# Side-chain replacements in a minibinder against a bacterial NAD(P)H-dependent oxidoreductase

The site on this bacterial NAD(P)H-dependent oxidoreductase posed the problem of gripping a polar surface made largely of loops. It presented carboxylates, histidines, an arginine and exposed backbone, groups that must give up favorable contacts with water when a binder covers them.

Target sequence: MGKTRILAVNGSMREACHTIELARIAMAAAEEAGAEVQLLDLREVGLPMYEAHLDYEDQPAVQRVVETARWADGFLVGSPEYHGSMSGALKNWFDHLYHELAGKLFGFFAATGGSQGVSAVEHMRASAHYCHGWVLPYLAAAREADFDHHDHLTNAKVIDRLRRLGRDVAVYAPLLRRQFLADVDVAGSFAQWHRGKV

Starting binder sequence: MDKREREYEETLAEYEAIMAVYVGQIRTLRAGVQRAEAAGDTKLAAEVEAKYDAVVAEFYGVAEVYLAVWDAMNDYRRRNGRRPK

This is the structural model for those sequences.
Amino acid sequence: MGKTRILAVNGSMREACHTIELARIAMAAAEEAGAEVQLLDLREVGLPMYEAHLDYEDQPAVQRVVETARWADGFLVGSPEYHGSMSGALKNWFDHLYHELAGKLFGFFAATGGSQGVSAVEHMRASAHYCHGWVLPYLAAAREADFDHHDHLTNAKVIDRLRRLGRDVAVYAPLLRRQFLADVDVAGSFAQWHRGKV
Amino acid sequence: MDKREREYEETLAEYEAIMAVYVGQIRTLRAGVQRAEAAGDTKLAAEVEAKYDAVVAEFYGVAEVYLAVWDAMNDYRRRNGRRPK
């Protein structure tokens, strides 16, 4: 298998967003661990609101979201914490996907006000689990105070945790991906539910 | 939930509210530094930056207490949820 493919997703719609800074730190660590990394920045995608009765076959933004998710072996997904949850933009990203996430590993991070990000990440974990994705058993989060007045992350412990998150997705994603693909034709495996769709 | 656990949760909620005030001040002061810098007013930028640093320090102090209360609550839950009969 070639390089592990990691998709980083920025779930913030703000121009001056802290979430993208966190994403870049995690992405760099994944690259250092040998992964090929791409960024899907929802600020630039123009992703339409998901409606279950609509057909999105001719929508370039949706095609890009689906194709980048299918390309990935694992995900580094970040969101601001809004009302104890992920952003609506990130939830919308999840809503356009299903089979493309199955059997793949997620590392989650959050940009919060004062919280530790547990609630927001729990909600993101639930969305990934519904799509049959795996999730690292920890998170990274940065609070407003962790950034300087130029919006650069300065908290060394948070930086270390983001680097660990990026490295671990890059290292564990190919292991889970390999087993999932081996199991798509195995009776009794959940991977079989996704046969012909991955 | 017993009375002691409820008291822990109420204390945590109070500290969360205090931290939210500091977060709002941090955001306001950060924007203030950036506006002063964009206007070339280096004296004002330095004055606002000093306030920014002070509020960040206050936030970290409150956040440390919050974590200590959180840890105490979880130790209480573990001891009372796992006590032999």
């Amino acid at each position: 298998m070639g390089k592990t493919r990691i998709l980083a997703v920025n779930g913030s719609m703000r121009e001056a967003c802290h979430t993208i800074e966190l994403a870049r730190i995690a992405m760099a660590a994944a690259e250092e661990a040998g992964a090929e990394v791409q960024l899907l920045d929802l600020r630039e995608v123009g992703l339409p609101m998901y409606e279950a009765h609509l057909d999105y076959e001719d929508q370039p933004a949706v095609q890009r979201v689906v194709e980048t998710a299918r390309w990935a072996d694992g995900f580094l997904v970040g969101s601001p914490e809004y009302h104890g949850s992920m952003s609506g933009a990130l939830k919308n990203w999840f809503d356009h996907l299903y089979h493309e996430l199955a059997g793949k590993l997620f590392g989650f991070f959050a940009a919060t006000g004062g919280s530790q990000g547990v609630s927001a990440v729990e909600h993101m974990r639930a969305s990934a689990h519904y799509c049959h994705g795996w999730v690292l058993p920890y998170l990274a989060a940065a609070r407003e105070a962790d950034f300087d007045h130029h919006d650069h992350l300065t908290n060394a412990k948070v930086i270390d945790r983001l680097r660990r998150l990026g490295r671990d997705v890059a290292v564990y994603a190919p292991l889970l991906r390999r087993q999932f693909l081996a199991d798509v034709d195995v009776a009794g495996s959940f991977a079989q539910w996704h046969r012909g769709k991955v | 939930m017993d009375k002691r656990e409820r008291e822990y949760e109420e204390t945590l909620a109070e500290y969360e509210a205090i931290m939210a005030v500091y977060v709002g001040q941090i955001r306001t002061l950060r924007a203030g530094v950036q506006r002063a810098e964009a206007a070339g007013d280096t004296k004002l930028a330095a004055e606002v930056e000093a306030k920014y640093d002070a509020v960040v320090a206050e936030f970290y102090g409150v956040a440390e207490v919050y974590l200590a209360v959180w840890d105490a609550m979880n130790d209480y839950r573990r001891r009372n949820g796992r006590r032999p009969k």

The 85-residue binder faced the site with two helices. Each candidate was built on the best design so far, the incumbent, and compared with it. All structures and outcomes described here were computed, not measured.

## Ile26Val and Val56Ala

Against the target, the Ile26Val/Val56Ala candidate was predicted to perform far worse than the incumbent. Binder Ile26, in helix 1, had rested against target Ala145, which Val56 in helix 2 only grazed. With both side chains shortened, no reliable binding arrangement emerged. Reduced nonpolar cover of that alanine was a plausible cause, although neither replacement was tested alone.

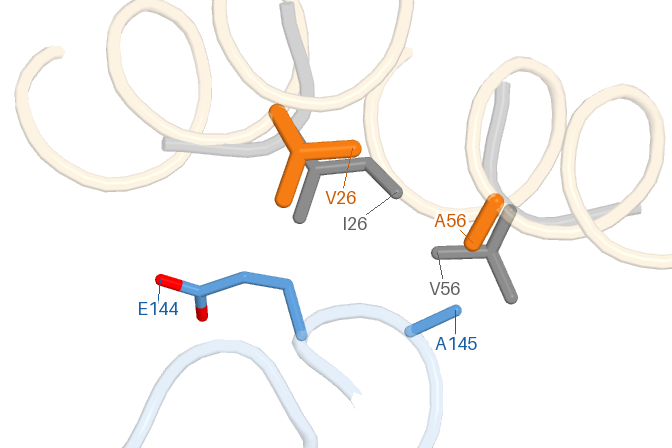
Ile26Val and Val56Ala are overlaid on the earlier pose, with old side chains gray, new ones orange, and target Glu144 and Ala145 blue. Each close-up shows one of several predicted models, with close polar atoms joined by dashes; the text goes by what most predictions agree on, which may be fewer bonds.

## Tyr52Asp

The Tyr52Asp candidate was expected to bind far more weakly than the incumbent. In helix 2, binder Tyr52 had lain against target Asp148 and His149 and hydrogen-bonded to the backbone of Phe147 and Asp148. The candidate could not be placed with confidence, probably because aspartate removed the ring and brought negative charge to an acidic loop.

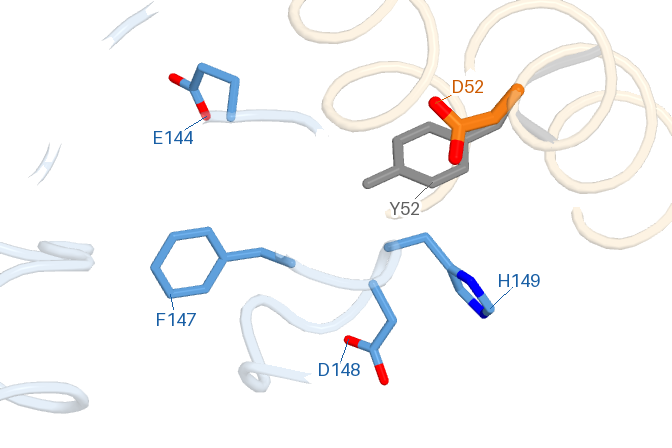
Tyr52Asp is overlaid on the earlier pose beside target Phe147, Asp148 and His149.

## Val33His

Engineered into the incumbent, Val33His greatly loosened predicted binding. Binder Val33, in helix 1, had supplied a compact nonpolar contact with target His149. The candidate had no dependable pose, suggesting that a larger, more polar ring fitted poorly there.

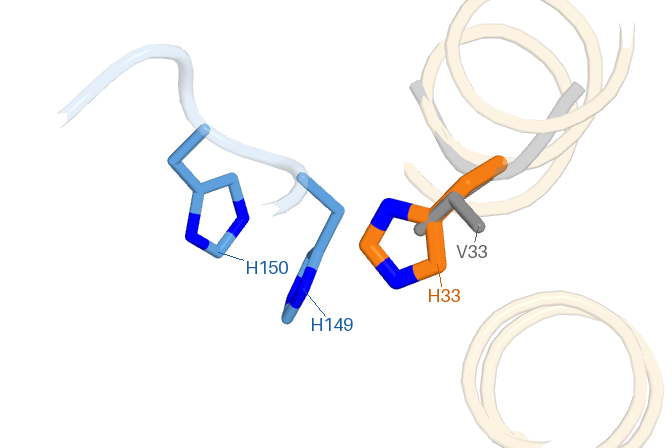
Val33His is overlaid on the earlier pose near target His149 and His150.

## Gln34His

The Gln34His candidate was predicted to perform on par with the incumbent and was not retained. At this helix 1 position, histidine kept glutamine's hydrogen bond to the backbone of target His149 but lost the bond to target Asp151. Binder Glu49 gained a hydrogen bond to target His149, which may have offset the loss.

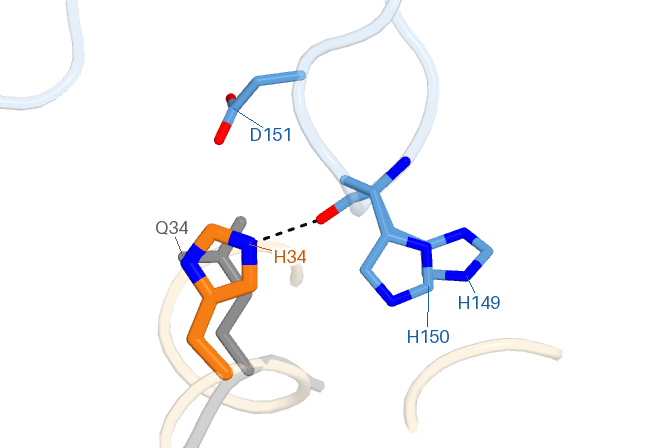
Gln34His is shown with target His149, His150 and Asp151.

## Arg30Thr and Val56Phe

Compared with the incumbent, the Arg30Thr/Val56Phe candidate was expected to bind far more weakly. From helix 1, binder Arg30 had formed salt bridges with target Glu144 and Asp151, hydrogen-bonded to the backbone of Glu144 and Asp148, and leaned on His149. No credible complex was obtained. Threonine lacked the reach and charge for this network, but crowding by binder Phe56 near target Ala145 could also have contributed.

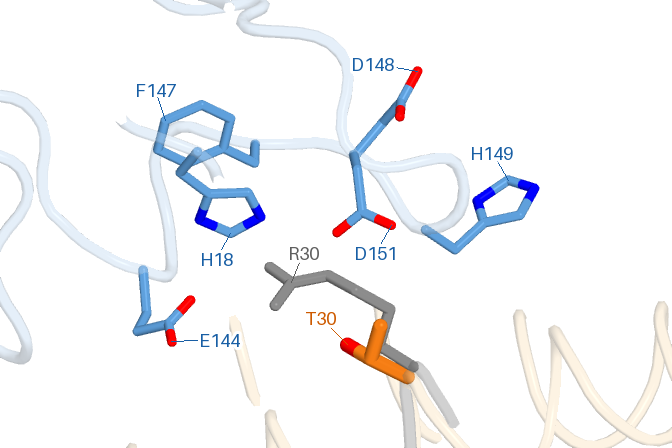
Arg30Thr is overlaid on the earlier pose among target Glu144, Asp148, His149 and Asp151.

## Tyr52Phe

Introduced into the incumbent, Tyr52Phe tightened predicted binding and was carried forward. The ring still lay against target Asp148 and His149, although tyrosine's hydrogen bonds to the target backbone were gone. Meanwhile, binder Arg30 gained a hydrogen bond to the backbone of target Phe147. The ring thus appeared to be the useful part, and removing the hydroxyl may have let arginine engage the loop more fully.

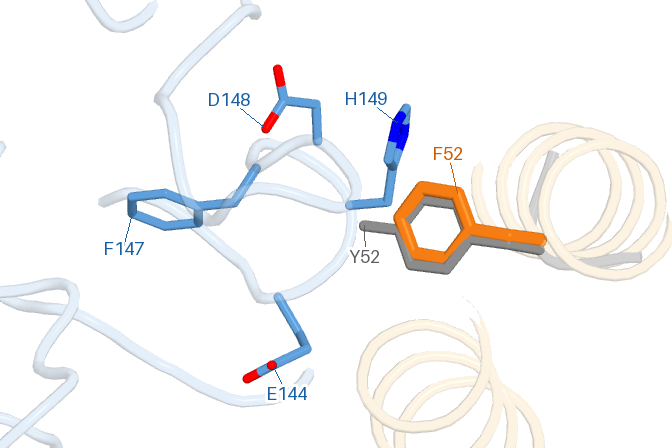
Tyr52Phe is shown with target Glu144, Phe147, Asp148 and His149.

## Phe52Gln

The Phe52Gln candidate was computed to perform far worse than the new incumbent. Binder Phe52 had offered a flat face to target Asp148 and His149, and with glutamine the binder's placement became uncertain. A flexible amide apparently could not stand in for the ring, even without aspartate's charge.

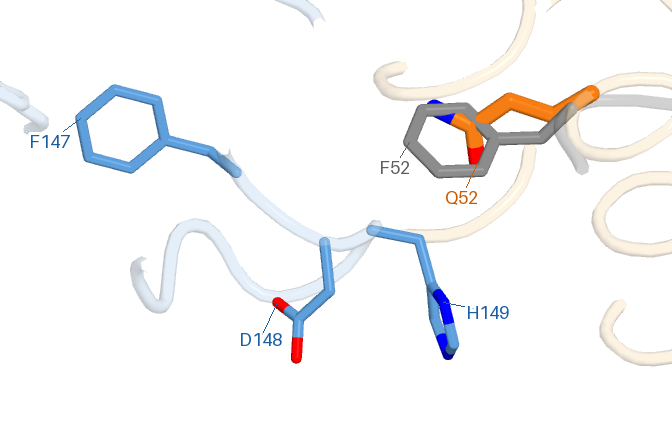
Phe52Gln is overlaid on the earlier pose beside target Phe147, Asp148 and His149.

## Arg30Leu and Ala63Gly

Far weaker binding than the incumbent's was expected of the Arg30Leu/Ala63Gly candidate, which yielded no reliable pose. Leucine could not reproduce the salt bridges and hydrogen bonds of binder Arg30. Binder Ala63 had only brushed target Arg143, but glycine may have destabilized helix 2, so the loss could not be assigned to either replacement.

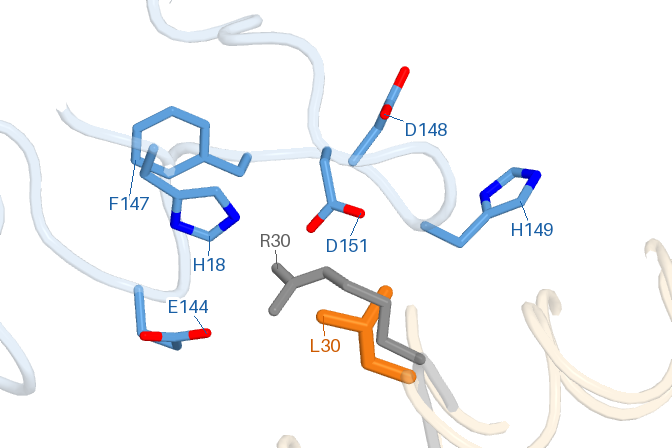
Arg30Leu is overlaid on the earlier pose among target Glu144, Phe147, Asp148 and Asp151.

## Glu49Asn

Placed in the incumbent, Glu49Asn greatly loosened modelled binding. Binder Glu49, in helix 2, had packed against target His149, presumably through its methylene groups. The candidate gave no trustworthy complex, perhaps because the shorter asparagine put a polar amide where hydrocarbon was needed.

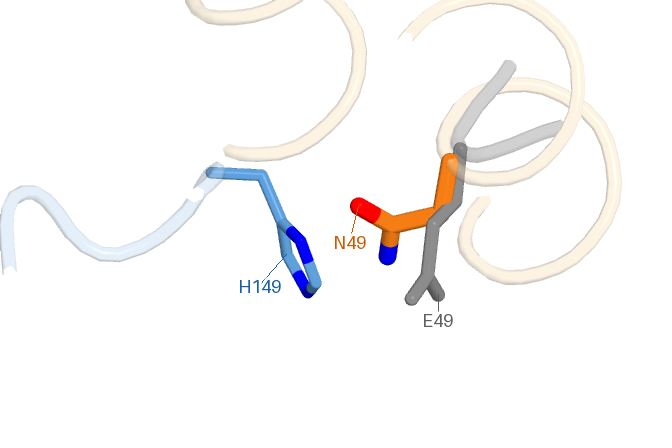
Glu49Asn is overlaid on the earlier pose next to target His149.

## Val23Ile

Against the target, the Val23Ile candidate was predicted to fare far worse than the incumbent. Like valine, isoleucine at this helix 1 position touched target Gly113 and Glu144. However, the pose shifted, and binder Ile26 lost the contact with target Glu144 that it made in the incumbent. The added carbon seemed to displace the binder from a closely fitted spot.

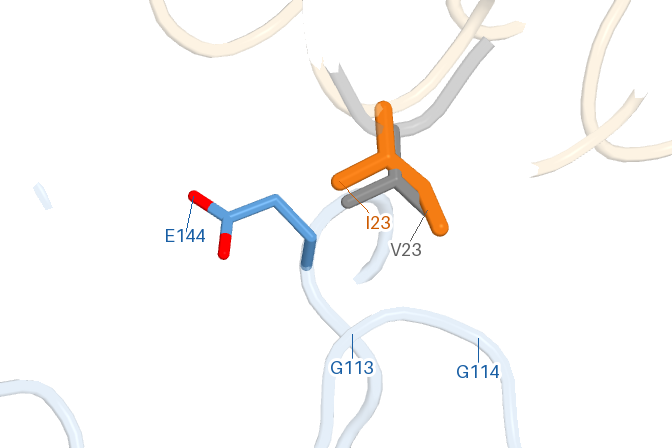
Val23Ile is shown with target Gly113, Gly114 and Glu144.

## Glu49Leu and Tyr76His

The Glu49Leu/Tyr76His candidate was expected to bind more tightly than the incumbent, and both replacements were kept alongside Tyr52Phe. Binder Leu49 preserved the packing against target His149 while removing a negative charge near an acidic loop. Binder position 76 made no lasting target contact before or after. Leucine was therefore the likelier contributor, although no candidate separated the two.

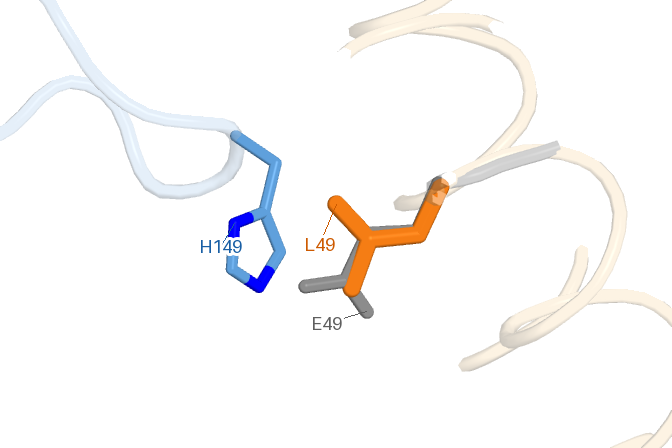
Glu49Leu is shown with target His149.

## Ile26Thr and Phe59Trp

Built into the incumbent, Ile26Thr and Phe59Trp greatly loosened predicted binding. Binder Ile26 had contacted target Glu144 and Ala145, while binder Phe59, in helix 2, had covered target Gly114, Arg143 and Ala145. No convincing arrangement remained, which could have reflected the smaller, polar threonine, the bulkier tryptophan, or both.

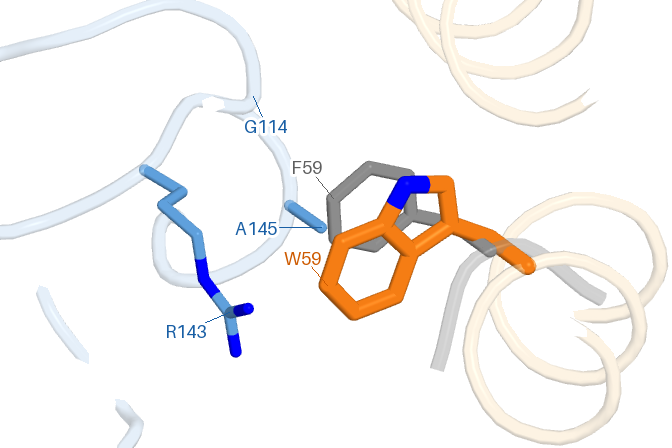
Phe59Trp is overlaid on the earlier pose near target Gly114, Arg143 and Ala145.

## Arg30His and Phe52His

The Arg30His/Phe52His candidate was predicted to perform far worse than the incumbent. Binder Arg30 and Phe52 had converged on the target loop around Asp148 and His149, and without them the pose was unresolved. Histidine, short and mostly neutral, was probably a poor substitute for arginine, and it was also smaller and more polar than phenylalanine. The two effects could not be separated.

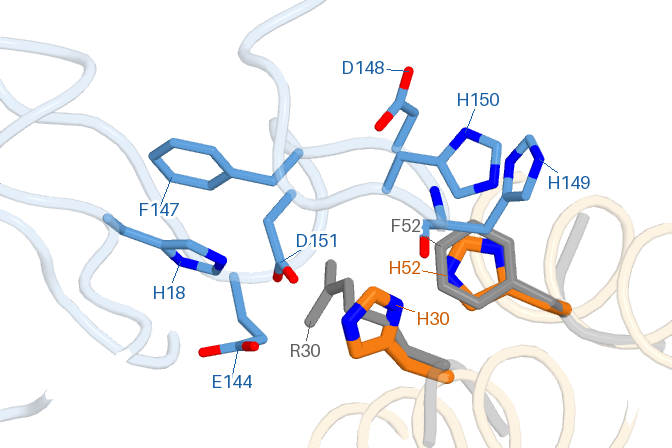
Arg30His and Phe52His are overlaid on the earlier pose among target Glu144, Phe147, Asp148, His149 and Asp151.

## Glu37Thr

The Glu37Thr candidate was expected to bind far more weakly than the incumbent. Binder Glu37, in helix 1, had both hydrogen-bonded to and rested against target His150. The candidate could not be positioned reliably. Threonine may have fallen short of the histidine, and its β-branch may have disturbed the helix.

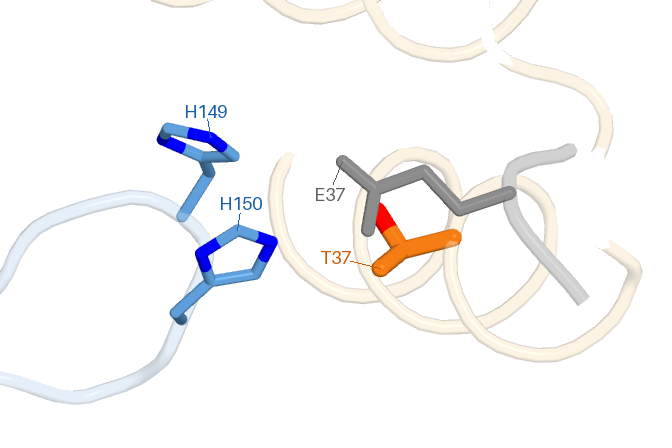
Glu37Thr is overlaid on the earlier pose beside target His149 and His150.

## Glu37Gly and Phe59Tyr

Added to the incumbent, Glu37Gly and Phe59Tyr loosened computed binding. Binder Gly37 no longer held target His150, and binder Tyr59 kept contact with target Ala145 but lost Gly114 and Arg143. Either change could have accounted for the decline. The contacts did not explain why this pair cost less than Glu37Thr alone.

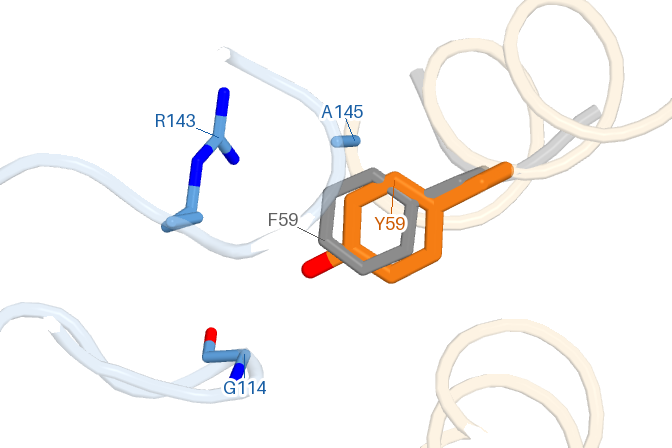
Phe59Tyr is shown with target Gly114, Arg143 and Ala145.

## Leu67Asp

Against the target, the Leu67Asp candidate was predicted to perform better than the incumbent, and it took that design's place. Binder Leu67, in helix 2, had made no persistent target contact. Aspartate formed a salt bridge with target Arg143 and a hydrogen bond with target Gln116, and binder Trp70 also came to rest against that glutamine. A carboxylate seemed to suit this positively charged part of an otherwise acidic site, extending the interface.

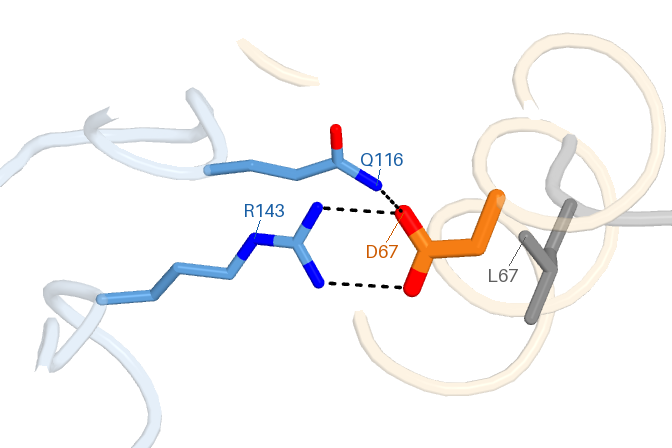
Leu67Asp is shown with target Gln116 and Arg143.

## Phe59Ile

Compared with the incumbent, the Phe59Ile candidate was expected to bind more weakly. Where binder Phe59 had spanned target Gly114, Arg143 and Ala145, isoleucine only skimmed Ala145. Binder Ala63 gained contact with target Arg143, but binder Ile26 lost contact with target Glu144. Hydrophobicity without the ring's reach appeared insufficient.

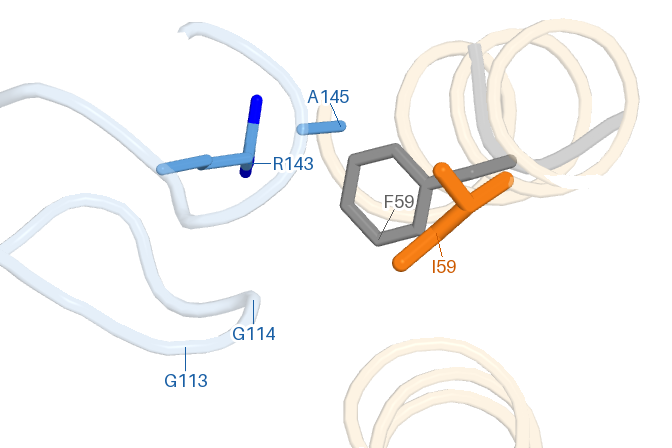
Phe59Ile is shown with target Gly113, Gly114, Arg143 and Ala145.

## Glu49Leu, Tyr52Phe, Leu67Asp and Tyr76His combined

The best design overall carried these four replacements. It was predicted to bind far better than the starting design, and its interface was modelled with confidence.

Final binder sequence: MDKREREYEETLAEYEAIMAVYVGQIRTLRAGVQRAEAAGDTKLAAEVLAKFDAVVAEFYGVAEVYDAVWDAMNDHRRRNGRRPK

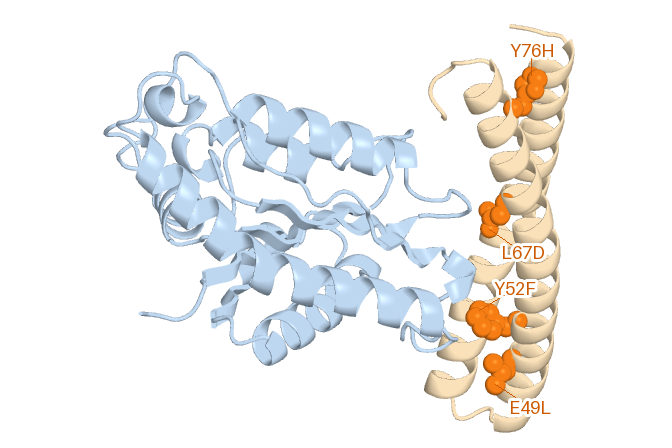
The final complex is shown with the target pale blue, the binder pale orange, and side chains that differ from the start as orange spheres.

At the target's acidic stretch from Glu144 to Asp151, the predictions favored a long, cationic hydrogen-bond donor, binder Arg30, although it was only ever replaced together with another residue. Around target His149 they favored nonpolar binder side chains: a plain aromatic ring at 52, compact valine at 33 and, probably, leucine at 49. Binder Glu37 was preferred opposite target His150, whereas position 34 accepted glutamine or histidine.

Across target Gly113, Gly114 and Arg143 to Ala145, the favored binder surface consisted of Val23, Ile26 and Phe59, with a carboxylate at binder position 67 to meet target Arg143 and Gln116. Binder Arg27 and Tyr60 added polar contacts with target Glu144 and Asp146, respectively, but were never varied. The predictions argued against extra bulk at binder positions 23 and 33, short polar side chains at 37 and 49, and loss of the aromatic ring at 52 or 59. Polar as the site was, they favored closely sized nonpolar packing, with charges placed where they had a partner.